# Designing a small binder for RsmD

The target is RsmD, a bacterial enzyme that methylates guanine 966 of 16S ribosomal RNA. Its site is a proline-rich surface of helix, loops and a strand, with charged residues along the rim.

Target sequence: MRVIAGTYGGRTLKAPPGANTRPTSDRVRESLFSILGDRIDEARVLDLFAGSGALGLEALSRGATDVTFVDDNRGAITAIKGNLAALKATAQVRQTDALKFLHAASAGGAQYDLVFLDPPYRLAERLAPPLSEALPAVLAPGAVAVAESDRRAPLALDLPLKDERRYGDTLIRIYGP

Starting binder, 65 residues: QSLTEEQSLNYARSIIKMAERGNISIAFTYLGYFREEAGGDEDAQELVEKVREIVEAIAEEQAAQ

A model of the two together, with the target as the first chain:
């Protein structure tokens, strides 16, 4: 998998060792970032189930100001840090639970312009209620939350739904204030 | 740029759920966003006012508990 466009376009990314989740394909990422468009420029980005960091790194490559990567898996954190080092890029990397991170971010008054939500597909239904509770407080005016899920078990958030796209079995929903 | 009817109903439902969960301040913030996006659309603005009344009622009920 690789960064598609921007400053780091064409650069190869390392995946976490022993990863059990299917990464978002290059085609789906390309389509998603085309839809996001100018929204990426100078955005404060949260990659909240970051995995290899492909989504957040693509955003950084395309002009995001700040990217924070969150994953509770040690292998994912190692891969993200390795990819950042290889790209000579800097970003915040947090090994912690996604909901724990959101509660702390909310308490600290953090605001994000773009949030990626790519949880393990089997957890989507279970995570939807607590994510719906925690996300509104950290979404800036005009922000979007991008949810990736299996179309048969969508990540259905209680947020305004702005767009929905299907790529085979992958469902992308764009929520936002 | 303007909300579709389906998007307006989804917006309304999302705000009401925020209020039902006790996030009253957040619900009013999102109501403000909804009002702005509704713009000059009279049907959407009517829905905005309906939602405001519902959120206020939820807030009053929760304050009485």
């Amino acid at each position: 998998m690789r960064v598609i466009a921007g400053t780091y376009g064409g650069r190869t990314l390392k995946a976490p060792p022993g990863a059990n989740t299917r990464p978002t394909s290059d085609r789906v990422r390309e389509s998603l970032f085309s839809i996001l468009g100018d929204r990426i420029d100078e955005a404060r980005v949260l990659d909240l189930f970051a995995g290899s960091g492909a989504l957040g790194l693509e955003a950084l490559s395309r002009g995001a100001t700040d990217v924070t990567f969150v994953d509770d898996n040690r292998g994912a954190i190692t891969a993200i840090k390795g990819n950042l080092a290889a790209l000579k890029a800097t970003a915040q990397v947090r090994q912690t639970d996604a909901l724990k991170f959101l509660h702390a971010a909310s308490a600290g008054g953090a605001q994000y312009d773009l949030v990626f939500l790519d949880p393990p597909y089997r957890l989507a239904e279970r995570l939807a209620p607590p994510l719906s509770e925690a996300l509104p407080a950290v979404l800036a005016p005009g922000a979007v939350a991008v949810a990736e899920s299996d179309r048969r078990a969508p990540l259905a958030l209680d947020l305004p739904l702005k767009d929905e796209r299907r790529y085979g079995d992958t469902l992308i929903r764009i929520y936002g204030p | 740029q303007s909300l579709t009817e389906e998007q307006s109903l989804n917006y309304a439902r999302s705000i009401i759920k925020m209020a039902e969960r006790g996030n009253i301040s957040i619900a009013f913030t999102y109501l403000g966003y909804f009002r702005e996006e509704a713009g000059g659309d009279e049907d959407a603005q009517e829905l905005v006012e309906k939602v405001r009344e519902i959120v206020e009622a939820i807030a009053e009920e929760q304050a009485a508990q």

Every structure, gain, loss and tie here is a computational estimate, not a measurement.

Two binder helices face the site, the first along the target's D158 to K162 and the second over its P136, P141 and P177. Each step edits the current lead, initially the starting binder.

## N to E at position 10, Y to F at position 30

Are these edits likely to reinforce the interaction? No, it is likely much undermined.

In the first helix, binder N10 hydrogen-bonds to the backbone of target L161. In the second, Y30 bonds to the backbone of target P136 and lies against prolines. The variant has no reliable pose. A new charge beside the backbone or the missing hydroxyl could be responsible.

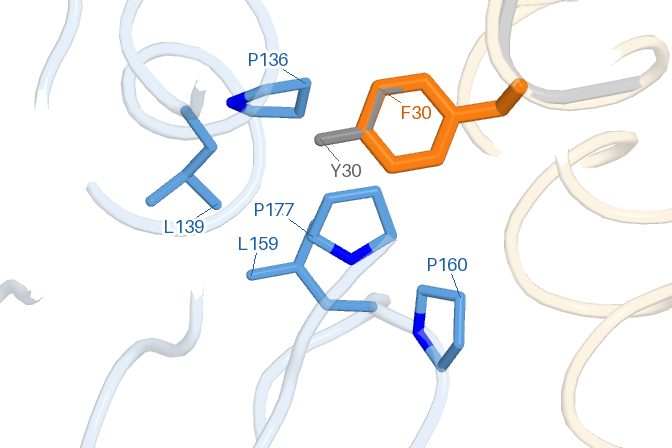
Y to F at position 30 (old side chain gray, new orange), overlaid on the earlier pose near target P136, P160 and P177 (blue). In every panel, a dashed line is a polar contact in that particular model; some don't hold up in repeat predictions, and the text doesn't count them.

## Q to E at position 7, R to M at position 21

True or false: this pair would boost affinity. False; predicted affinity drops sharply.

Binder Q7 bonds to the backbone of target K162, and R21 forms a salt bridge with target D158. No convincing complex emerges, perhaps because both ends of the first helix lose an anchor.

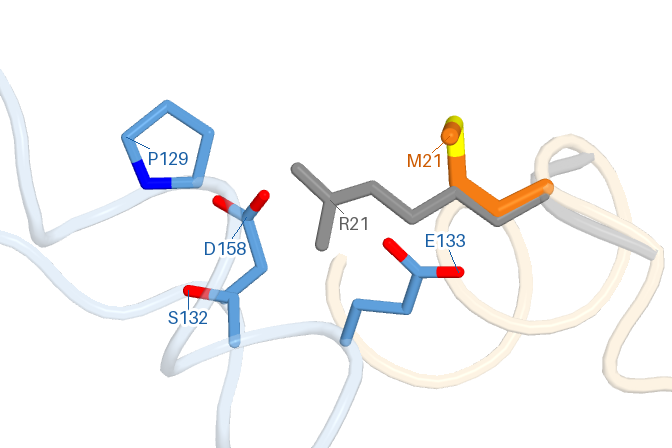
R to M at position 21, overlaid on the earlier pose near target E133 and D158.

## K to N at position 17, R to H at position 21

Keep, cut, or indifferent? Cut; modelled binding worsens.

Binder K17 and R21 both form salt bridges with target D158. N17 offers it a hydrogen bond instead, while H21 turns to target E133. Binder R13 and S14 pick up bonds to D158, but Q7 and Y30 lose their backbone bonds and Y11 leaves target P177. The new contacts apparently fail to compensate.

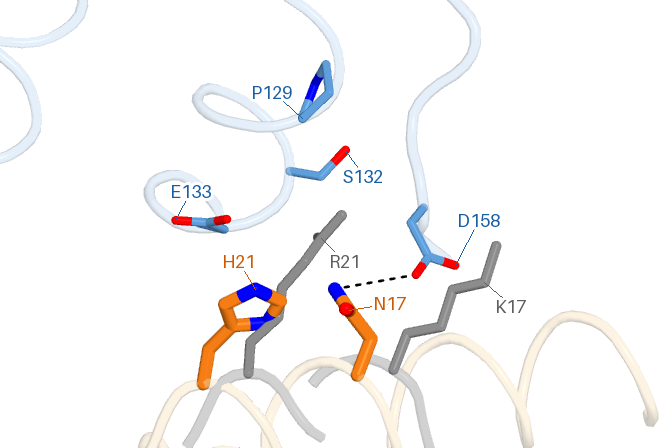
K to N at position 17 and R to H at position 21, with target E133 and D158.

## K to H at position 17, Y to I at position 33

Would these edits be a gain or a loss for binding? A large predicted loss.

The binder cannot be placed with confidence. Histidine, mostly uncharged, is a poor substitute for K17 beside target D158, and isoleucine may not span target P141 and P177 as the ring of binder Y33 does.

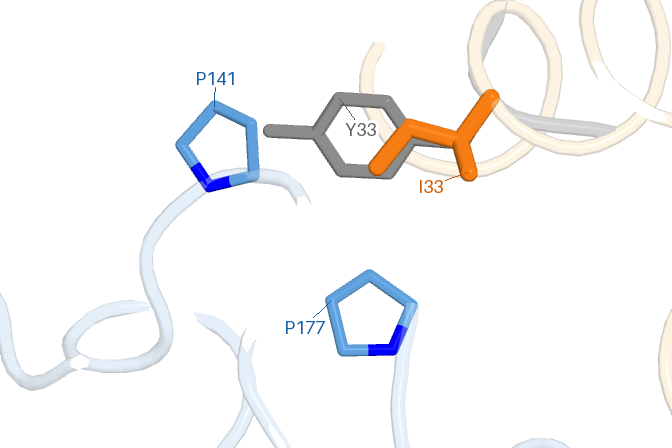
Y to I at position 33, overlaid on the earlier pose near target P141 and P177.

## N to S at position 10, S to A at position 14

Is the interaction likely to be strengthened here? Yes, likely by a wide margin, and this variant becomes the current lead.

Binder S10 retains the backbone bond to target L161 and now also nestles against that residue. A14 stays on target L159, giving up serine's backbone bond and its contact with P160. Binder Y11 gains a hydrogen bond to target K162.

There are costs: binder K17 loses its salt bridge, I26 leaves target P136, Y30 loses its backbone bond, and E6 nears the like-charged target E164. Smaller side chains may seat the helix better, though neither edit can be credited alone.

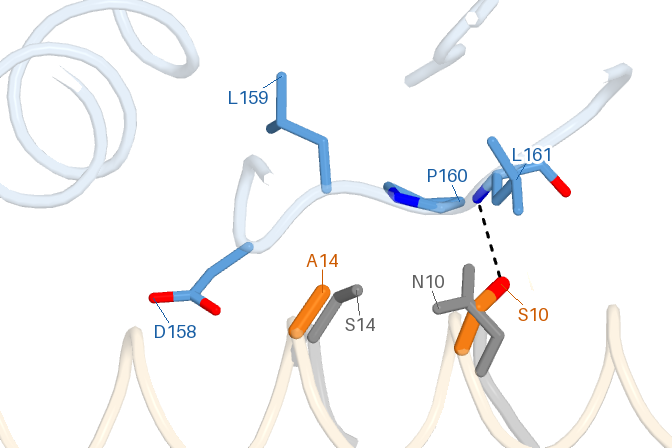
N to S at position 10 and S to A at position 14, against target L159, P160 and L161.

## S to P at position 2, N to M at position 23

True or false: these loop edits would raise affinity. True; predicted affinity goes up, and both are carried into the current lead.

Binder position 2 makes no lasting contact before or after. Neither does N23, but M23 reaches target E133 and P136, and binder A14 now touches P160 too. Methionine's long, nonpolar chain plausibly extends the interface, although the proline may contribute indirectly.

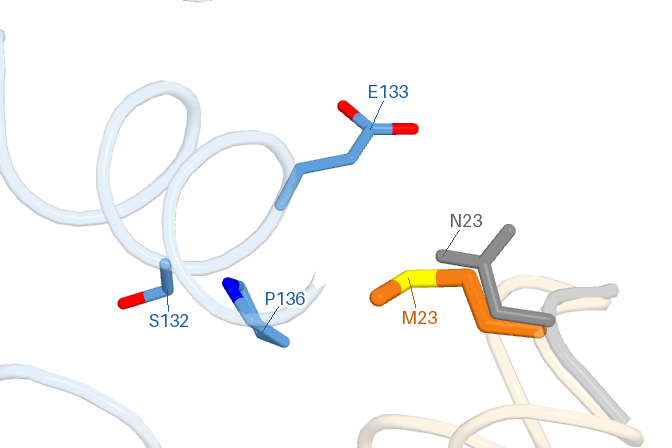
N to M at position 23, beside target S132, E133 and P136.

## L to R at position 9, R to H at position 13

What is the call: keep, cut, or indifferent? Indifferent; computed binding is about flat, so the current lead stands.

Neither original binder residue holds the target steadily, and R9 stays free. H13 touches and hydrogen-bonds to target D158, so an added contact need not bring a predicted benefit.

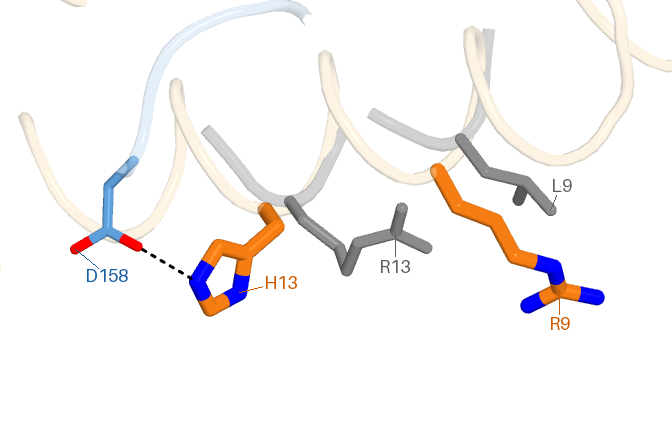
L to R at position 9 and R to H at position 13, with target D158.

## Q to W at position 7, Y to V at position 11

Gain or loss for binding? A heavy loss is predicted.

Binder Y11 fits among target P160, K162 and P177, bonding to K162 and the P177 backbone. Valine lacks its reach and hydroxyl, while bulky tryptophan may disrupt the backbone bond made by Q7. No dependable pose remains.

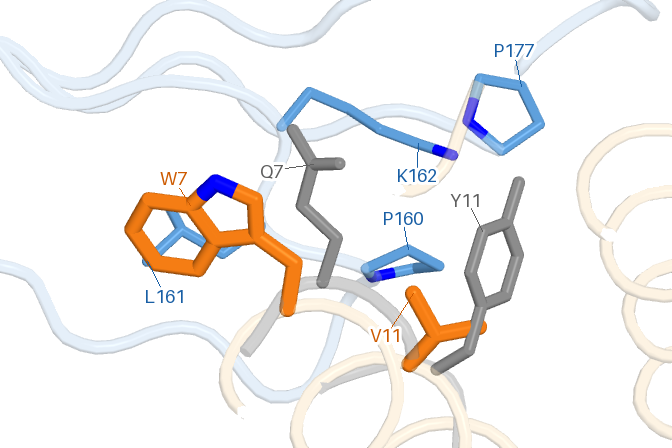
Q to W at position 7 and Y to V at position 11, near target P160, K162 and P177.

## S to W at position 10, A to V at position 14

Is this pair likely to reinforce the interaction? No, it likely weakens it severely.

Binder S10 and A14 sit directly against target L159 to L161. With larger residues the binding position becomes uncertain, suggesting that there is little spare room here.

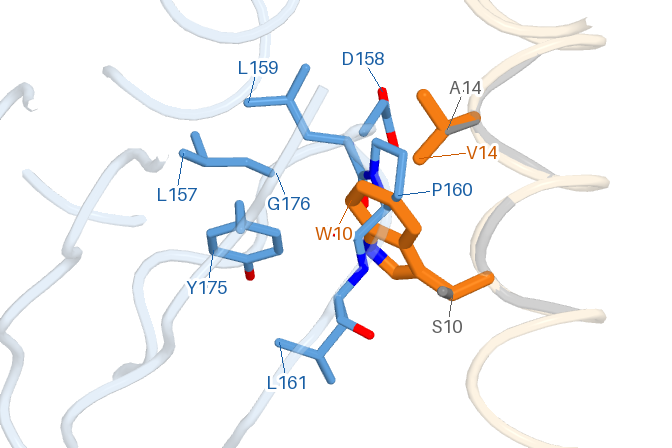
S to W at position 10 and A to V at position 14, overlaid on the earlier pose near target L159 to L161.

## Y to L at position 11, K to R at position 17

True or false: these edits would boost affinity. False; expected affinity falls steeply.

No trustworthy pose is found. Arginine preserves the positive charge near target D158, whereas leucine cannot supply the hydrogen bonds of binder Y11. That makes position 11 the likelier cause, without proving it.

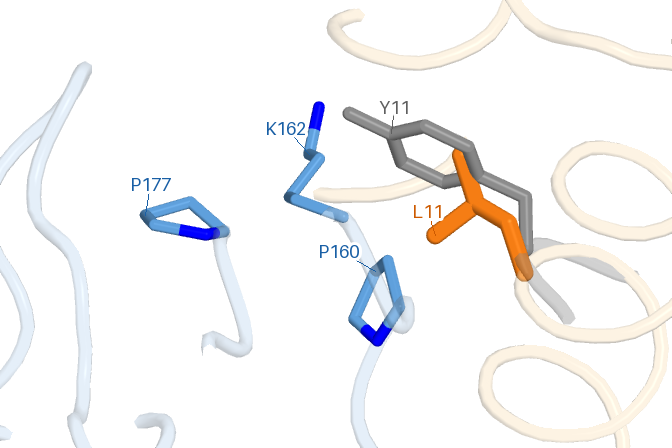
Y to L at position 11, overlaid on the earlier pose near target P160, K162 and P177.

## Y to I at position 30, E to N at position 37

Keep this pair, cut it, or shrug? Cut; modelled binding is far worse.

Binder Y30 covers target P136, P160 and P177, and E37 forms a salt bridge with target K162. Removing both ring and charge leaves no credible pose, possibly by loosening the second helix.

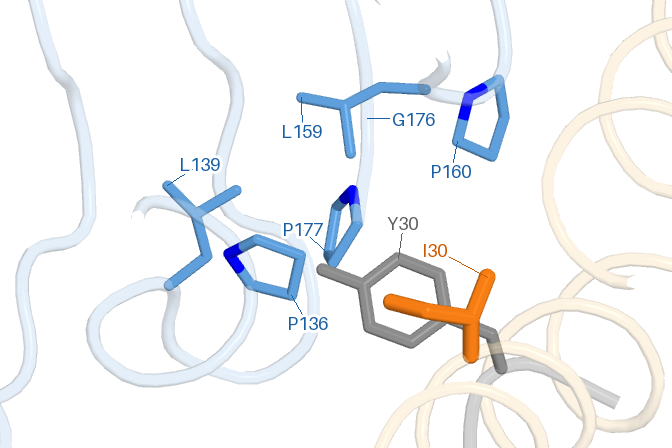
Y to I at position 30, near target P136, P160 and P177.

## Y to H at position 11, M to T at position 18

Would binding gain or lose? It is predicted to lose badly.

Histidine keeps a polar ring but probably cannot reach the partners of binder Y11. Threonine is shorter and more polar than M18, which rests on target P136. The model settles on no firm arrangement.

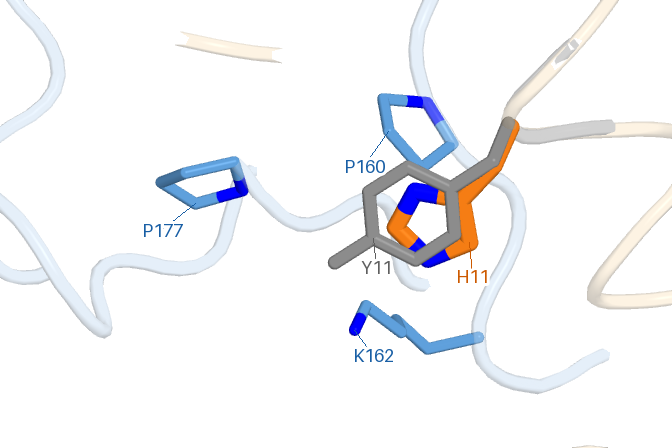
Y to H at position 11, overlaid on the earlier pose near target P160, K162 and P177.

## M to N at position 23, Y to F at position 30

Are these edits likely to strengthen the interaction? No, it is likely undermined.

Binder F30 covers the same target prolines as Y30, but N23 only grazes target E133 and no longer reaches P136. Losing methionine is the more evident explanation, though the hydroxyl may matter too. F30 can evidently sit at this site, which casts some suspicion on E10 in the first step.

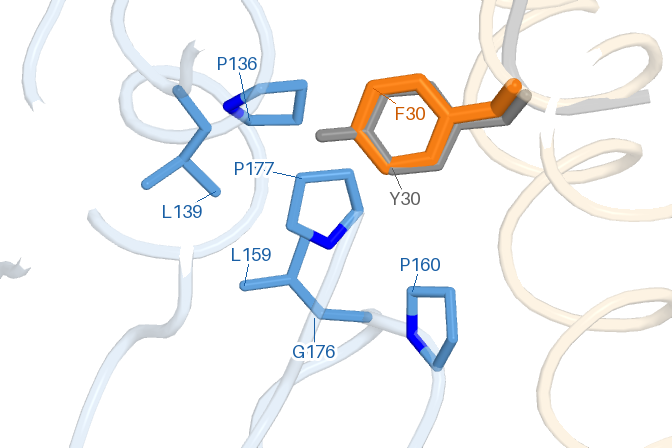
Y to F at position 30, among target P136, P160 and P177.

## Y to F at position 11, R to H at position 21

True or false: affinity would rise with this pair. False; computed affinity plunges.

The binder adopts a different pose, where neither new residue holds the target. F11 lacks tyrosine's hydroxyl, and H21 gives up the salt bridge to target D158. Since H21 also features in an earlier setback, the hydroxyl cannot take all the blame.

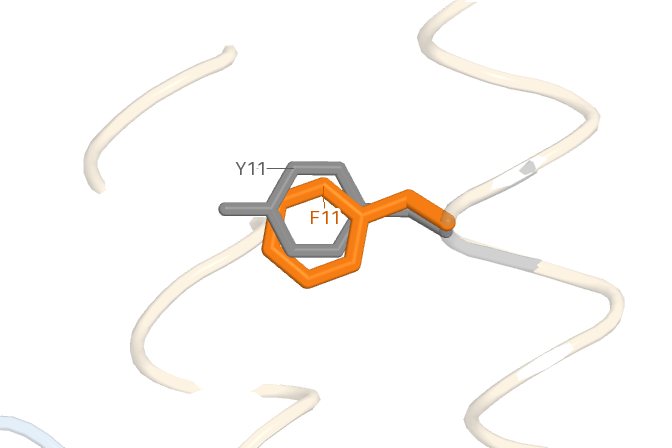
Y to F at position 11, with the old binder overlaid on the new pose and no target residue near enough to draw.

## Y to E at position 30, E to R at position 37

Your call: keep, cut, or indifferent? Cut; predicted binding worsens greatly.

Binder E30 would put a charge against the target's nonpolar prolines, and R37 would repel target K162 where glutamate attracts it. Either could explain the lack of a well-defined pose.

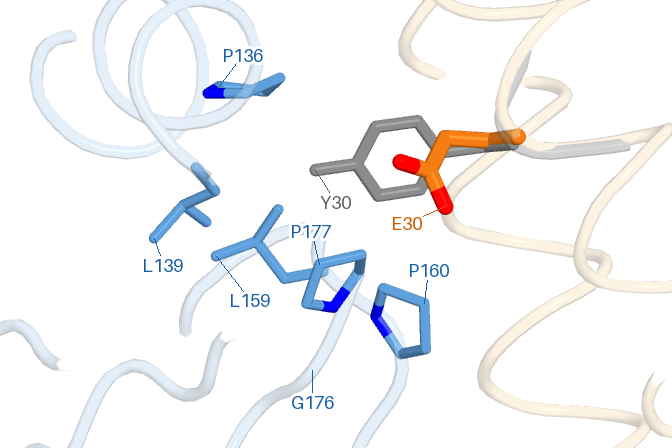
Y to E at position 30, overlaid on the earlier pose near target P136, P160 and P177.

## R to W at position 21, Y to V at position 33

A gain or a loss for binding? A large loss, by prediction.

Tryptophan cannot replace the salt bridge from binder R21 to target D158, and valine offers target P141 and P177 much less surface than Y33. The pose is unresolved, and both edits may contribute.

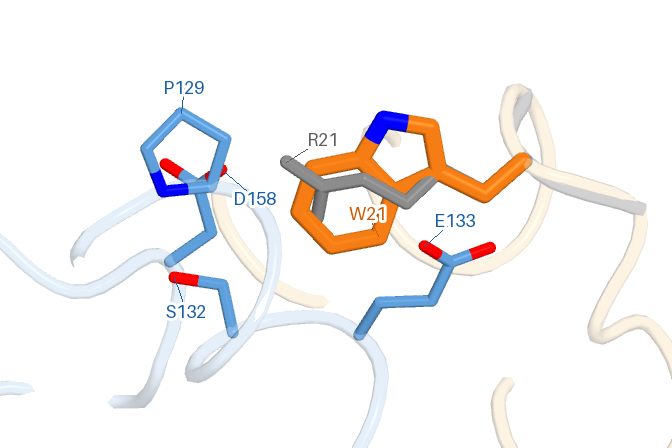
R to W at position 21, overlaid on the earlier pose near target E133 and D158.

## What this target wants

The best design carries S to P at position 2, N to S at position 10, S to A at position 14 and N to M at position 23. It has a confidently modelled interface and is predicted to bind far better than the start.

Final binder: QPLTEEQSLSYARAIIKMAERGMISIAFTYLGYFREEAGGDEDAQELVEKVREIVEAIAEEQAAQ

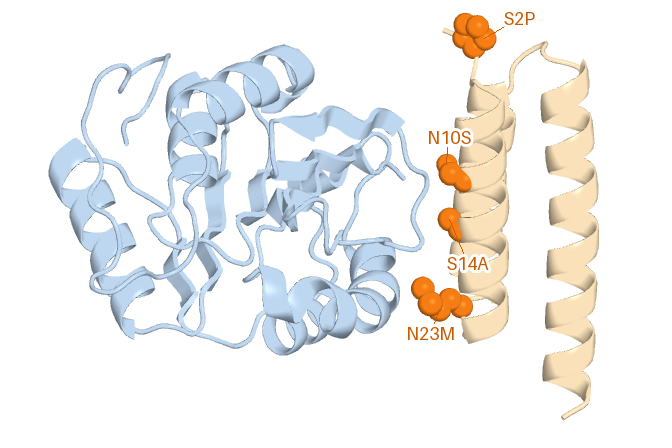
The final complex, with the target pale blue, the binder pale orange and edited side chains as orange spheres.

Because edits come in pairs, preferences at single positions are inferences. The predictions favor small binder residues at 10 and 14, against target L159 to L161. They favor tyrosine at 11, combining a ring for packing with a hydroxyl for bonding, and aromatic rings at 30 and 33 over the target's prolines. Methionines at 18 and 23 supply nonpolar cover for target P136.

At the rim, they favor binder R21 opposite target D158, with K17 alongside, and E37 opposite target K162, whose backbone bonds to Q7. They argue against bulk at 10 and 14, replacing Y11, trading the rings for short or charged side chains, and removing or reversing the charges at 21 and 37.